# Tuning a two-helix minibinder, side chain by side chain

The target is a bacteriophage CI repressor N-terminal domain-containing protein.

Target sequence: MKDDSENARASRLKEAVENGPLNMNEIAERLGVARTSVLNWKRRGSINLDNLRGIADLTGYRFWWLAFGEGPKTYEDADELPPLSPMVEIAQASPEHARFVQCASHLTTAKIFTPALADALTQTLNAIAATKKAE

Starting binder sequence: MSEEEKKRKKRYIRLGRILTKEIILLILLKIQLDLTKDEKEKEKIEEKIDVAIDEIKIIQEQLKE

Predicted starting complex, target first:
């Protein structure tokens, strides 16, 4: 019986591996690991992020869901993503943060992917990436 | 419009919405990190940021298909 988040990750890994298109030998070969590593991941949930991403790629399960158990299991279900968890905390930090959260909430309901939206989001990502290391 | 074209457009639109949400999540996580003082909580947020970056890459690869 599983009572912690590591056991929950193991359960999600077990589901993805067993429902996925590849057997454990094929997964181990594709990831360049021993078969016993795959067994241990399913049993204990102790897996580094690079290998967890590899499981996501090989099984079609959503990487975020495998890692954290949040939101939908696959990219086909992603239209029903839950509210983004940091919004409440961020909205309370300042009026400018609250205004940003309101804009982000509207964008999460966007039904189309447009070049203008992509450009605006890319400029925002560039600003974040330009955030310098701590002083 | 052919059935193949309809499927490609539906998939493109779905993936675009998912990508938009993941980028917004990444931005929110970076802000949350800046607001967080506890080092243990920072480490959890940093792990989420790493996963979000990789998820964006996965979705971008799927858009090429």
């Amino acid at each position: 019986m599983k009572d912690d988040s590591e056991n929950a990750r193991a359960s999600r890994l077990k589901e993805a591996v067993e429902n996925g298109p590849l057997n454990m030998n094929e997964i181990a070969e594709r990831l360049g690991v021993a078969r016993t590593s795959v067994l241990n991941w399913k049993r204990r949930g102790s897996i580094n992020l690079d290998n967890l991403r590899g499981i996501a790629d090989l099984t079609g399960y959503r990487f975020w869901w495998l890692a954290f158990g949040e939101g939908p299991k696959t990219y086909e279900d992603a239209d029903e993503l839950p509210p983004l968890s940091p919004m409440v905390e961020i909205a309370q930090a300042s009026p400018e943060h609250a205004r940003f959260v309101q804009c982000a909430s509207h964008l999460t309901t966007a039904k189309i992917f447009t070049p203008a939206l992509a450009d605006a989001l890319t400029q925002t990502l560039n600003a974040i990436a330009a955030t310098k290391k701590a002083e | 419009m052919s059935e193949e074209e309809k499927k490609r457009k539906k998939r493109y639109i779905r993936l675009g919405r998912i990508l938009t949400k993941e980028i917004i999540l990444l931005i929110l996580l970076k802000i949350q990190l800046d607001l967080t003082k506890d080092e243990k909580e920072k480490e959890k947020i940093e792990e989420k940021i790493d996963v979000a970056i990789d998820e964006i890459k996965i979705i971008q690869e799927q858009l090429k298909e």

Every structure and outcome described here is a computed prediction, not a measurement.

## 1. Positions 28 and 32

Valine in place of both Leu28 and Gln32 is predicted to be neutral for binding relative to the parent sequence, meaning the best design so far. Val28 still touches the target's Pro86, Met87 and Ile90 but no longer reaches Leu84 or Phe100. Val32 gives up Pro86 and a hydrogen bond to target Glu89 for contact with Ile90. The changes may offset each other, and neither is kept.

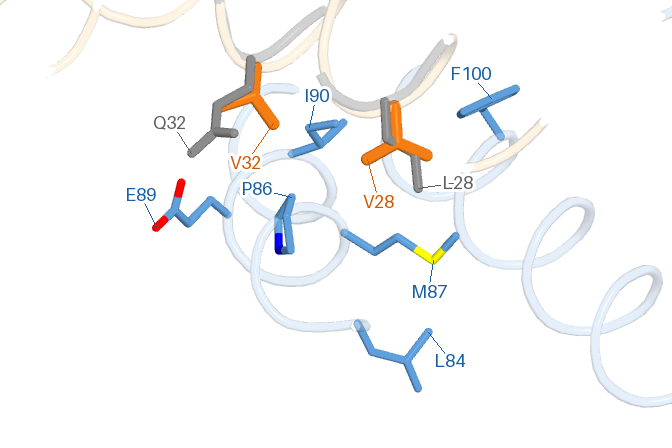
Valine in place of Leu28 and Gln32, with old side chains gray, new ones orange, and target residues including Pro86, Glu89 and Ile90 blue. In every panel, a dashed line is a polar contact in that particular model; the text follows the consensus of the predictions, so the two can differ.

## 2. Positions 13 and 52

Once glutamine replaces Ile13 and phenylalanine replaces Ala52, predicted binding becomes far weaker. The binder can no longer be placed reliably. Ile13 has no steady target contact in the parent, while Ala52 grazes target Trp64, so a bulky ring there may simply lack room.

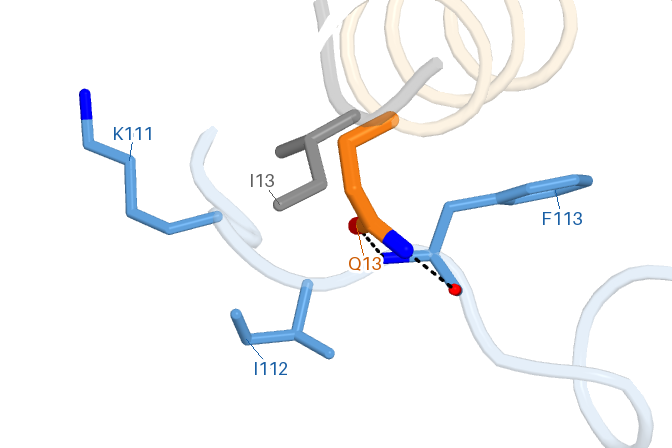
Glutamine in place of Ile13, with target Lys111, Ile112 and Phe113.

## 3. Positions 20 and 32

The variant with leucine in place of Thr20 and lysine in place of Gln32 is expected to bind about as strongly as the parent. Position 20 switches from target Leu121 to Leu107, and Lys32 only brushes the target, losing the Glu89 hydrogen bond. The parent stays.

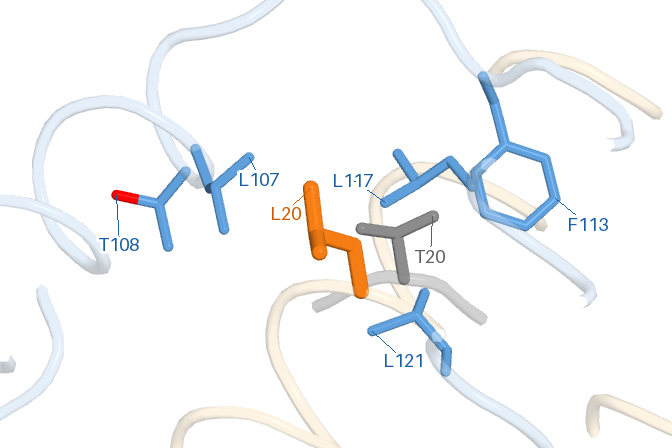
Leucine in place of Thr20, with target Leu107, Phe113 and Leu121.

## 4. Positions 31 and 58

With histidine in place of Ile31 and glutamine in place of Ile58, the prediction is a looser binder. Its position is uncertain. In the parent, Ile31 rests against target Ile90 and Phe100, and Ile58 against Arg53, Phe63 and Tyr75. More polar side chains could disturb either patch.

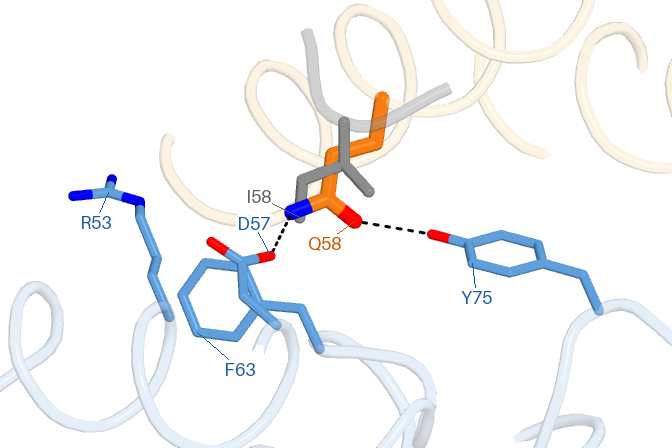
Glutamine in place of Ile58, with target Arg53, Phe63 and Tyr75.

## 5. Positions 28 and 59

For tyrosine in place of Leu28 and aspartate in place of Ile59, the computed effect on binding is strongly unfavorable. No dependable complex emerges. Tyrosine may overfill the hydrophobic pocket that holds Leu28, while aspartate puts a charge where Ile59 meets target Tyr75.

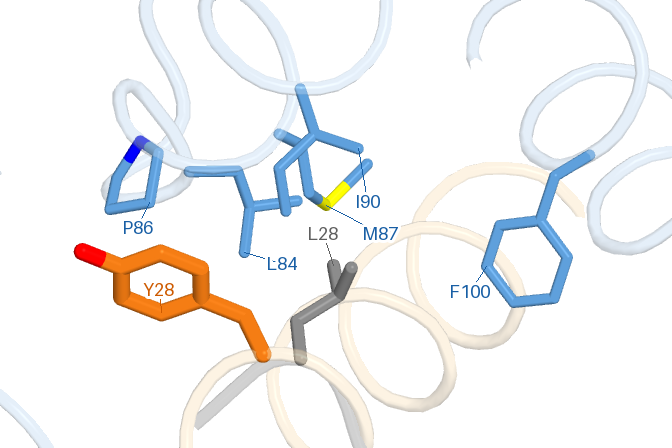
Tyrosine in place of Leu28, with target Leu84, Met87 and Phe100.

## 6. Positions 17 and 27

Once tryptophan replaces Arg17 and arginine replaces Ile27, modelled binding is neither tighter nor weaker. The binder shifts, losing its salt bridge to target Asp79 and position 27's contact with Phe100. Trp17 now meets target Ala91, and the binder's Arg14 and Leu15 pick up contacts that may compensate. Neither mutation is kept.

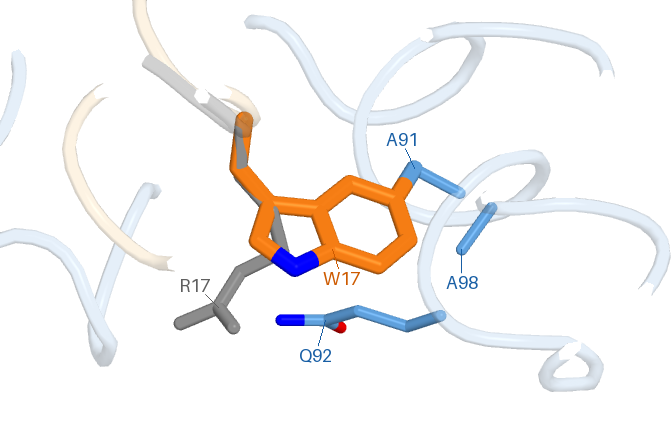
Tryptophan in place of Arg17, with the old binder laid onto the new pose beside target Ala91, Gln92 and Ala98.

## 7. Positions 16 and 18

The variant with glutamate in place of Gly16 and asparagine in place of Ile18 is expected to bind less strongly. Its placement is unreliable, so the clues come from the parent. Gly16 skims target Phe113, where glutamate might not fit, and asparagine may not reproduce Ile18's packing against target Tyr75 and Ala78.

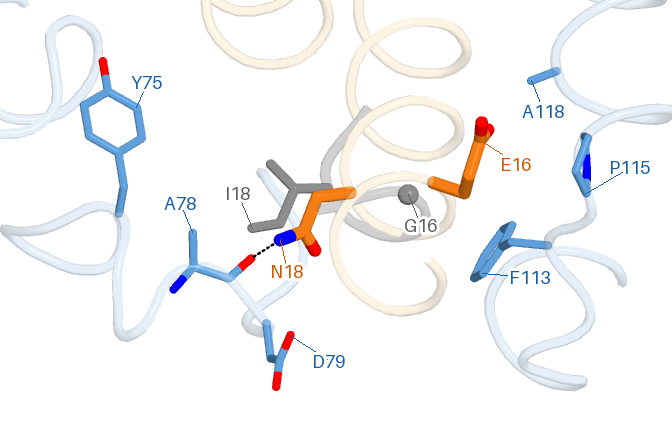
Glutamate in place of Gly16 and asparagine in place of Ile18, with target Tyr75, Ala78 and Phe113.

## 8. Positions 28 and 62

With tyrosine in place of Leu28 and glutamate in place of Gln62, the prediction is a far looser binder. Again the complex is poorly defined. Two large losses now share Tyr28, which suggests crowding, although neither variant tests it alone.

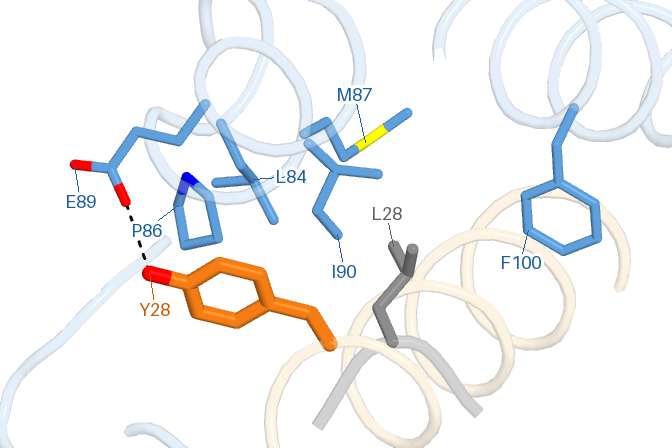
Tyrosine in place of Leu28, with target Pro86, Glu89, Ile90 and Phe100.

## 9. Position 62

For aspartate in place of Gln62 alone, the computed effect is unfavorable. The binder finds no convincing position, which Gln62's faint contact with target Tyr75 does little to explain. Negative charge may be unwelcome here, in which case Glu62 could share the blame for the previous variant.

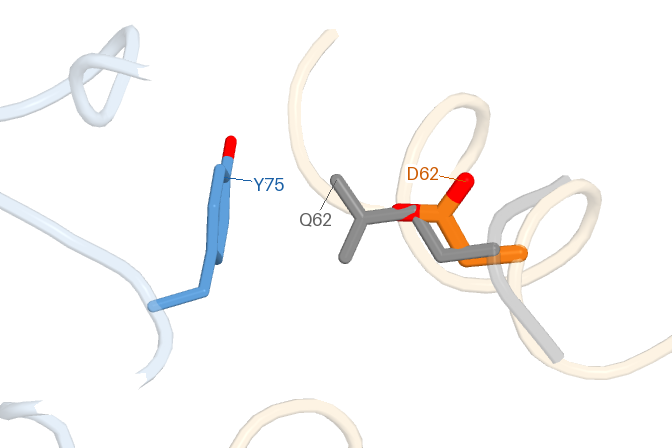
Aspartate in place of Gln62, with the variant laid onto the parent's pose beside target Tyr75.

## 10. Positions 28 and 58

Once phenylalanine replaces Leu28 and aspartate replaces Ile58, predicted binding becomes weaker. There is no trustworthy complex to inspect. Another ring may crowd the Leu28 pocket, or the loss of Ile58's nonpolar surface may be responsible, as suspected in variant 4.

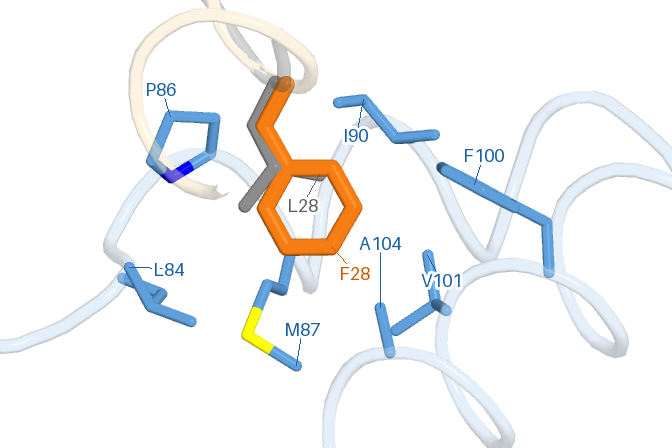
Phenylalanine in place of Leu28, with target Met87, Ile90 and Phe100.

## 11. Positions 21 and 32

The variant with tyrosine in place of Lys21 and leucine in place of Gln32 is expected to bind far more strongly. Like the lysine, Tyr21 touches target Leu81 and Thr108, but it also lies against the loop residues Pro82 and Leu84. Its hydrogen bond goes to the backbone of Pro82 instead of Asp79.

Leu32 trades the hydrogen bond to target Glu89 for packing across Pro86, Glu89 and Ile90. Broader nonpolar contact at either site plausibly outweighs the loss of binder Arg17's salt bridge. Both mutations enter the parent sequence.

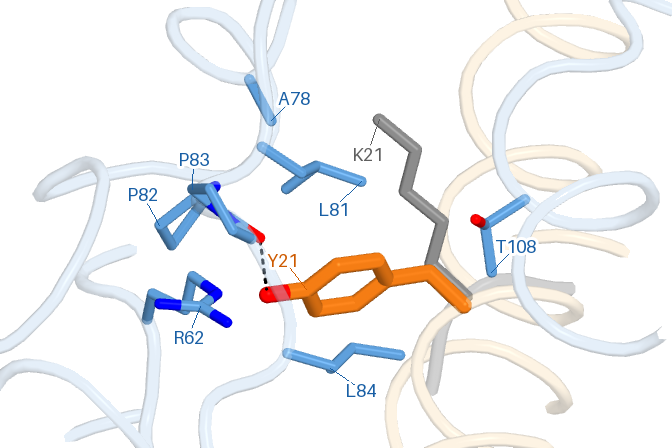
Tyrosine in place of Lys21, with target Leu81, Pro82, Leu84 and Thr108.

## 12. Positions 13 and 24

With leucine in place of both Ile13 and Ile24, predicted binding is on par with the new parent. Position 13 still only grazes target Phe113. Leu24 keeps target Leu107 and exchanges Leu84 and Thr108 for Ala104, apparently an even trade. The parent stays.

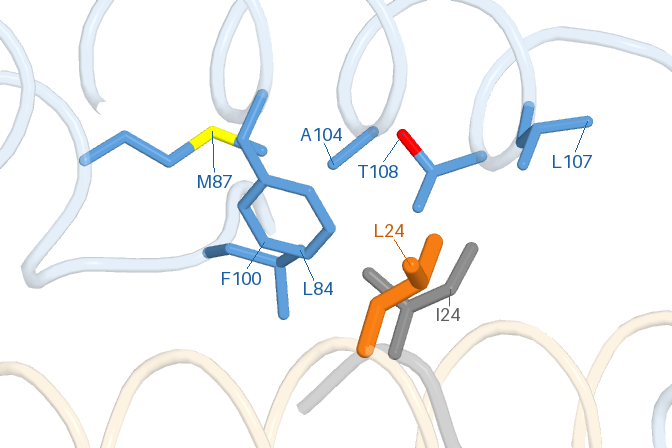
Leucine in place of Ile24, with target Leu84, Ala104, Leu107 and Thr108.

## 13. Position 22

For methionine in place of Glu22, the computed effect is favorable. A salt bridge to target Arg62 gives way to packing against Trp64. Charged groups pay a price for shedding water, so a flexible, nonpolar side chain on the indole ring may be worth more than the ion pair. Met22 is carried forward.

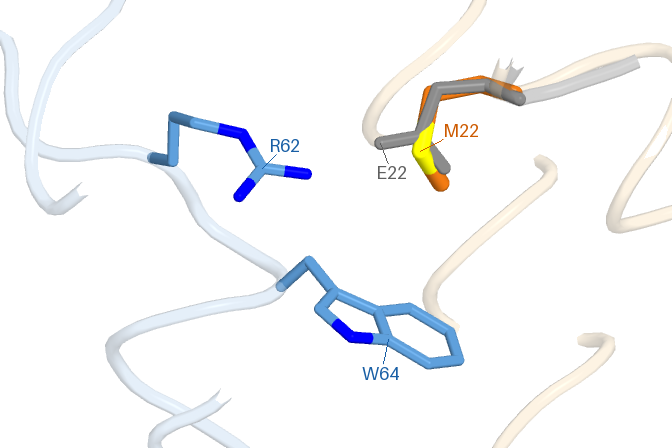
Methionine in place of Glu22, with target Arg62 and Trp64.

## 14. Positions 18 and 54

Once histidine replaces Ile18 and glycine replaces Asp54, modelled binding becomes tighter. His18 retains target Tyr75 and Ala78, reaches Leu81, and both touches and hydrogen-bonds to Arg62. Its ring may combine packing and polarity in a way the smaller asparagine cannot. Gly54 largely lets go of target Phe63, which binder Glu55 now leans against. The two effects cannot be separated, and both mutations join the parent sequence.

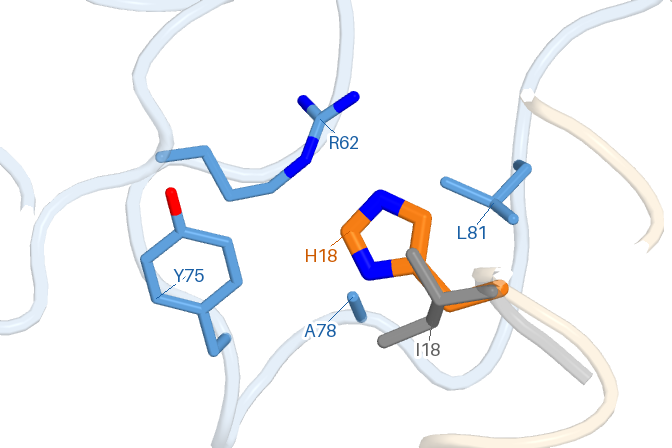
Histidine in place of Ile18, with target Arg62, Tyr75, Ala78 and Leu81.

## 15. Position 62

The variant with tyrosine in place of Gln62 is expected to bind about as strongly as the parent. Glutamine by now sits against target Tyr75, and the larger ring finds no additional partner. Binder Lys57 also comes near the similarly charged target Arg53. Gln62 stays.

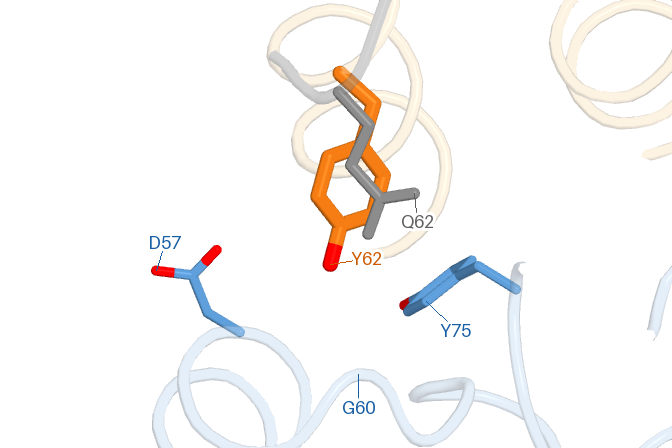
Tyrosine in place of Gln62, with target Asp57, Gly60 and Tyr75.

## 16. Positions 23 and 24

With valine in place of Ile23 and threonine in place of Ile24, predicted binding is level with the parent. Val23 still reaches target Leu121 and Leu125, while Thr24 keeps Leu84 and Thr108 and swaps Leu107 for Ala104. These smaller branched side chains seem adequate, but neither is kept.

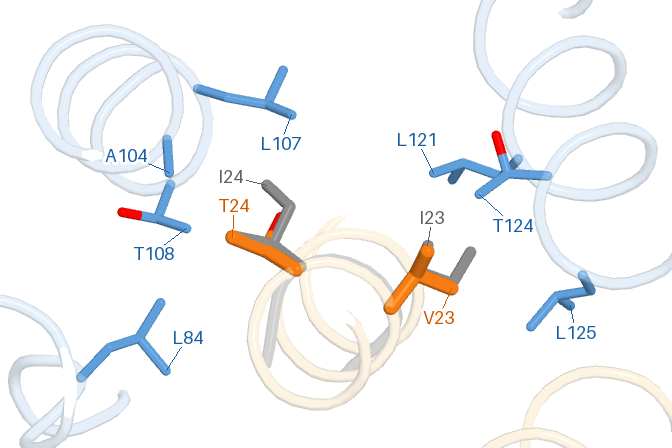
Valine in place of Ile23 and threonine in place of Ile24, with target Leu84, Thr108, Leu121 and Leu125.

## What this target wants

The best design is variant 14, which carries His18, Tyr21, Met22, Leu32 and Gly54. Its interface is confidently modelled, and it is predicted to bind far better than the start.

Final sequence: MSEEEKKRKKRYIRLGRHLTYMIILLILLKILLDLTKDEKEKEKIEEKIDVAIGEIKIIQEQLKE

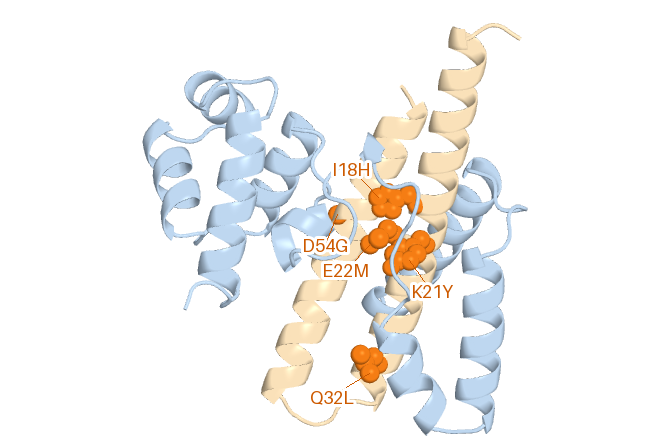
The final complex, with the target pale blue, the binder pale orange, and side chains that differ from the start as orange spheres.

On the binder's first helix, the predictions favor a largely aliphatic face. Leu25, Leu28, Ile31, Leu32 and Leu35 cover the target around Leu84, Pro86, Ile90 and Phe100, and methionine at 22 suits target Trp64. Rings that both pack and hydrogen-bond appear useful at 18 and 21, though each arrives alongside another mutation. Positions 23 and 24 tolerate modest changes.

On the second helix, the favored design keeps Val51 in the target's hydrophobic patch around Phe63, Trp64 and Phe68, with Ile58 and Ile59 against Tyr75. Binder Glu47 and Glu55 supply salt bridges to target Arg9 and Arg62, respectively, although positions 47, 51 and 55 are never varied.

The predictions argue directly against aspartate at binder position 62. Less certainly, because the evidence comes from paired mutations, they disfavor aromatic rings at 28 and 52, glutamate at 16 and 62, asparagine at 18, and polar replacements for the isoleucines at 31, 58 and 59.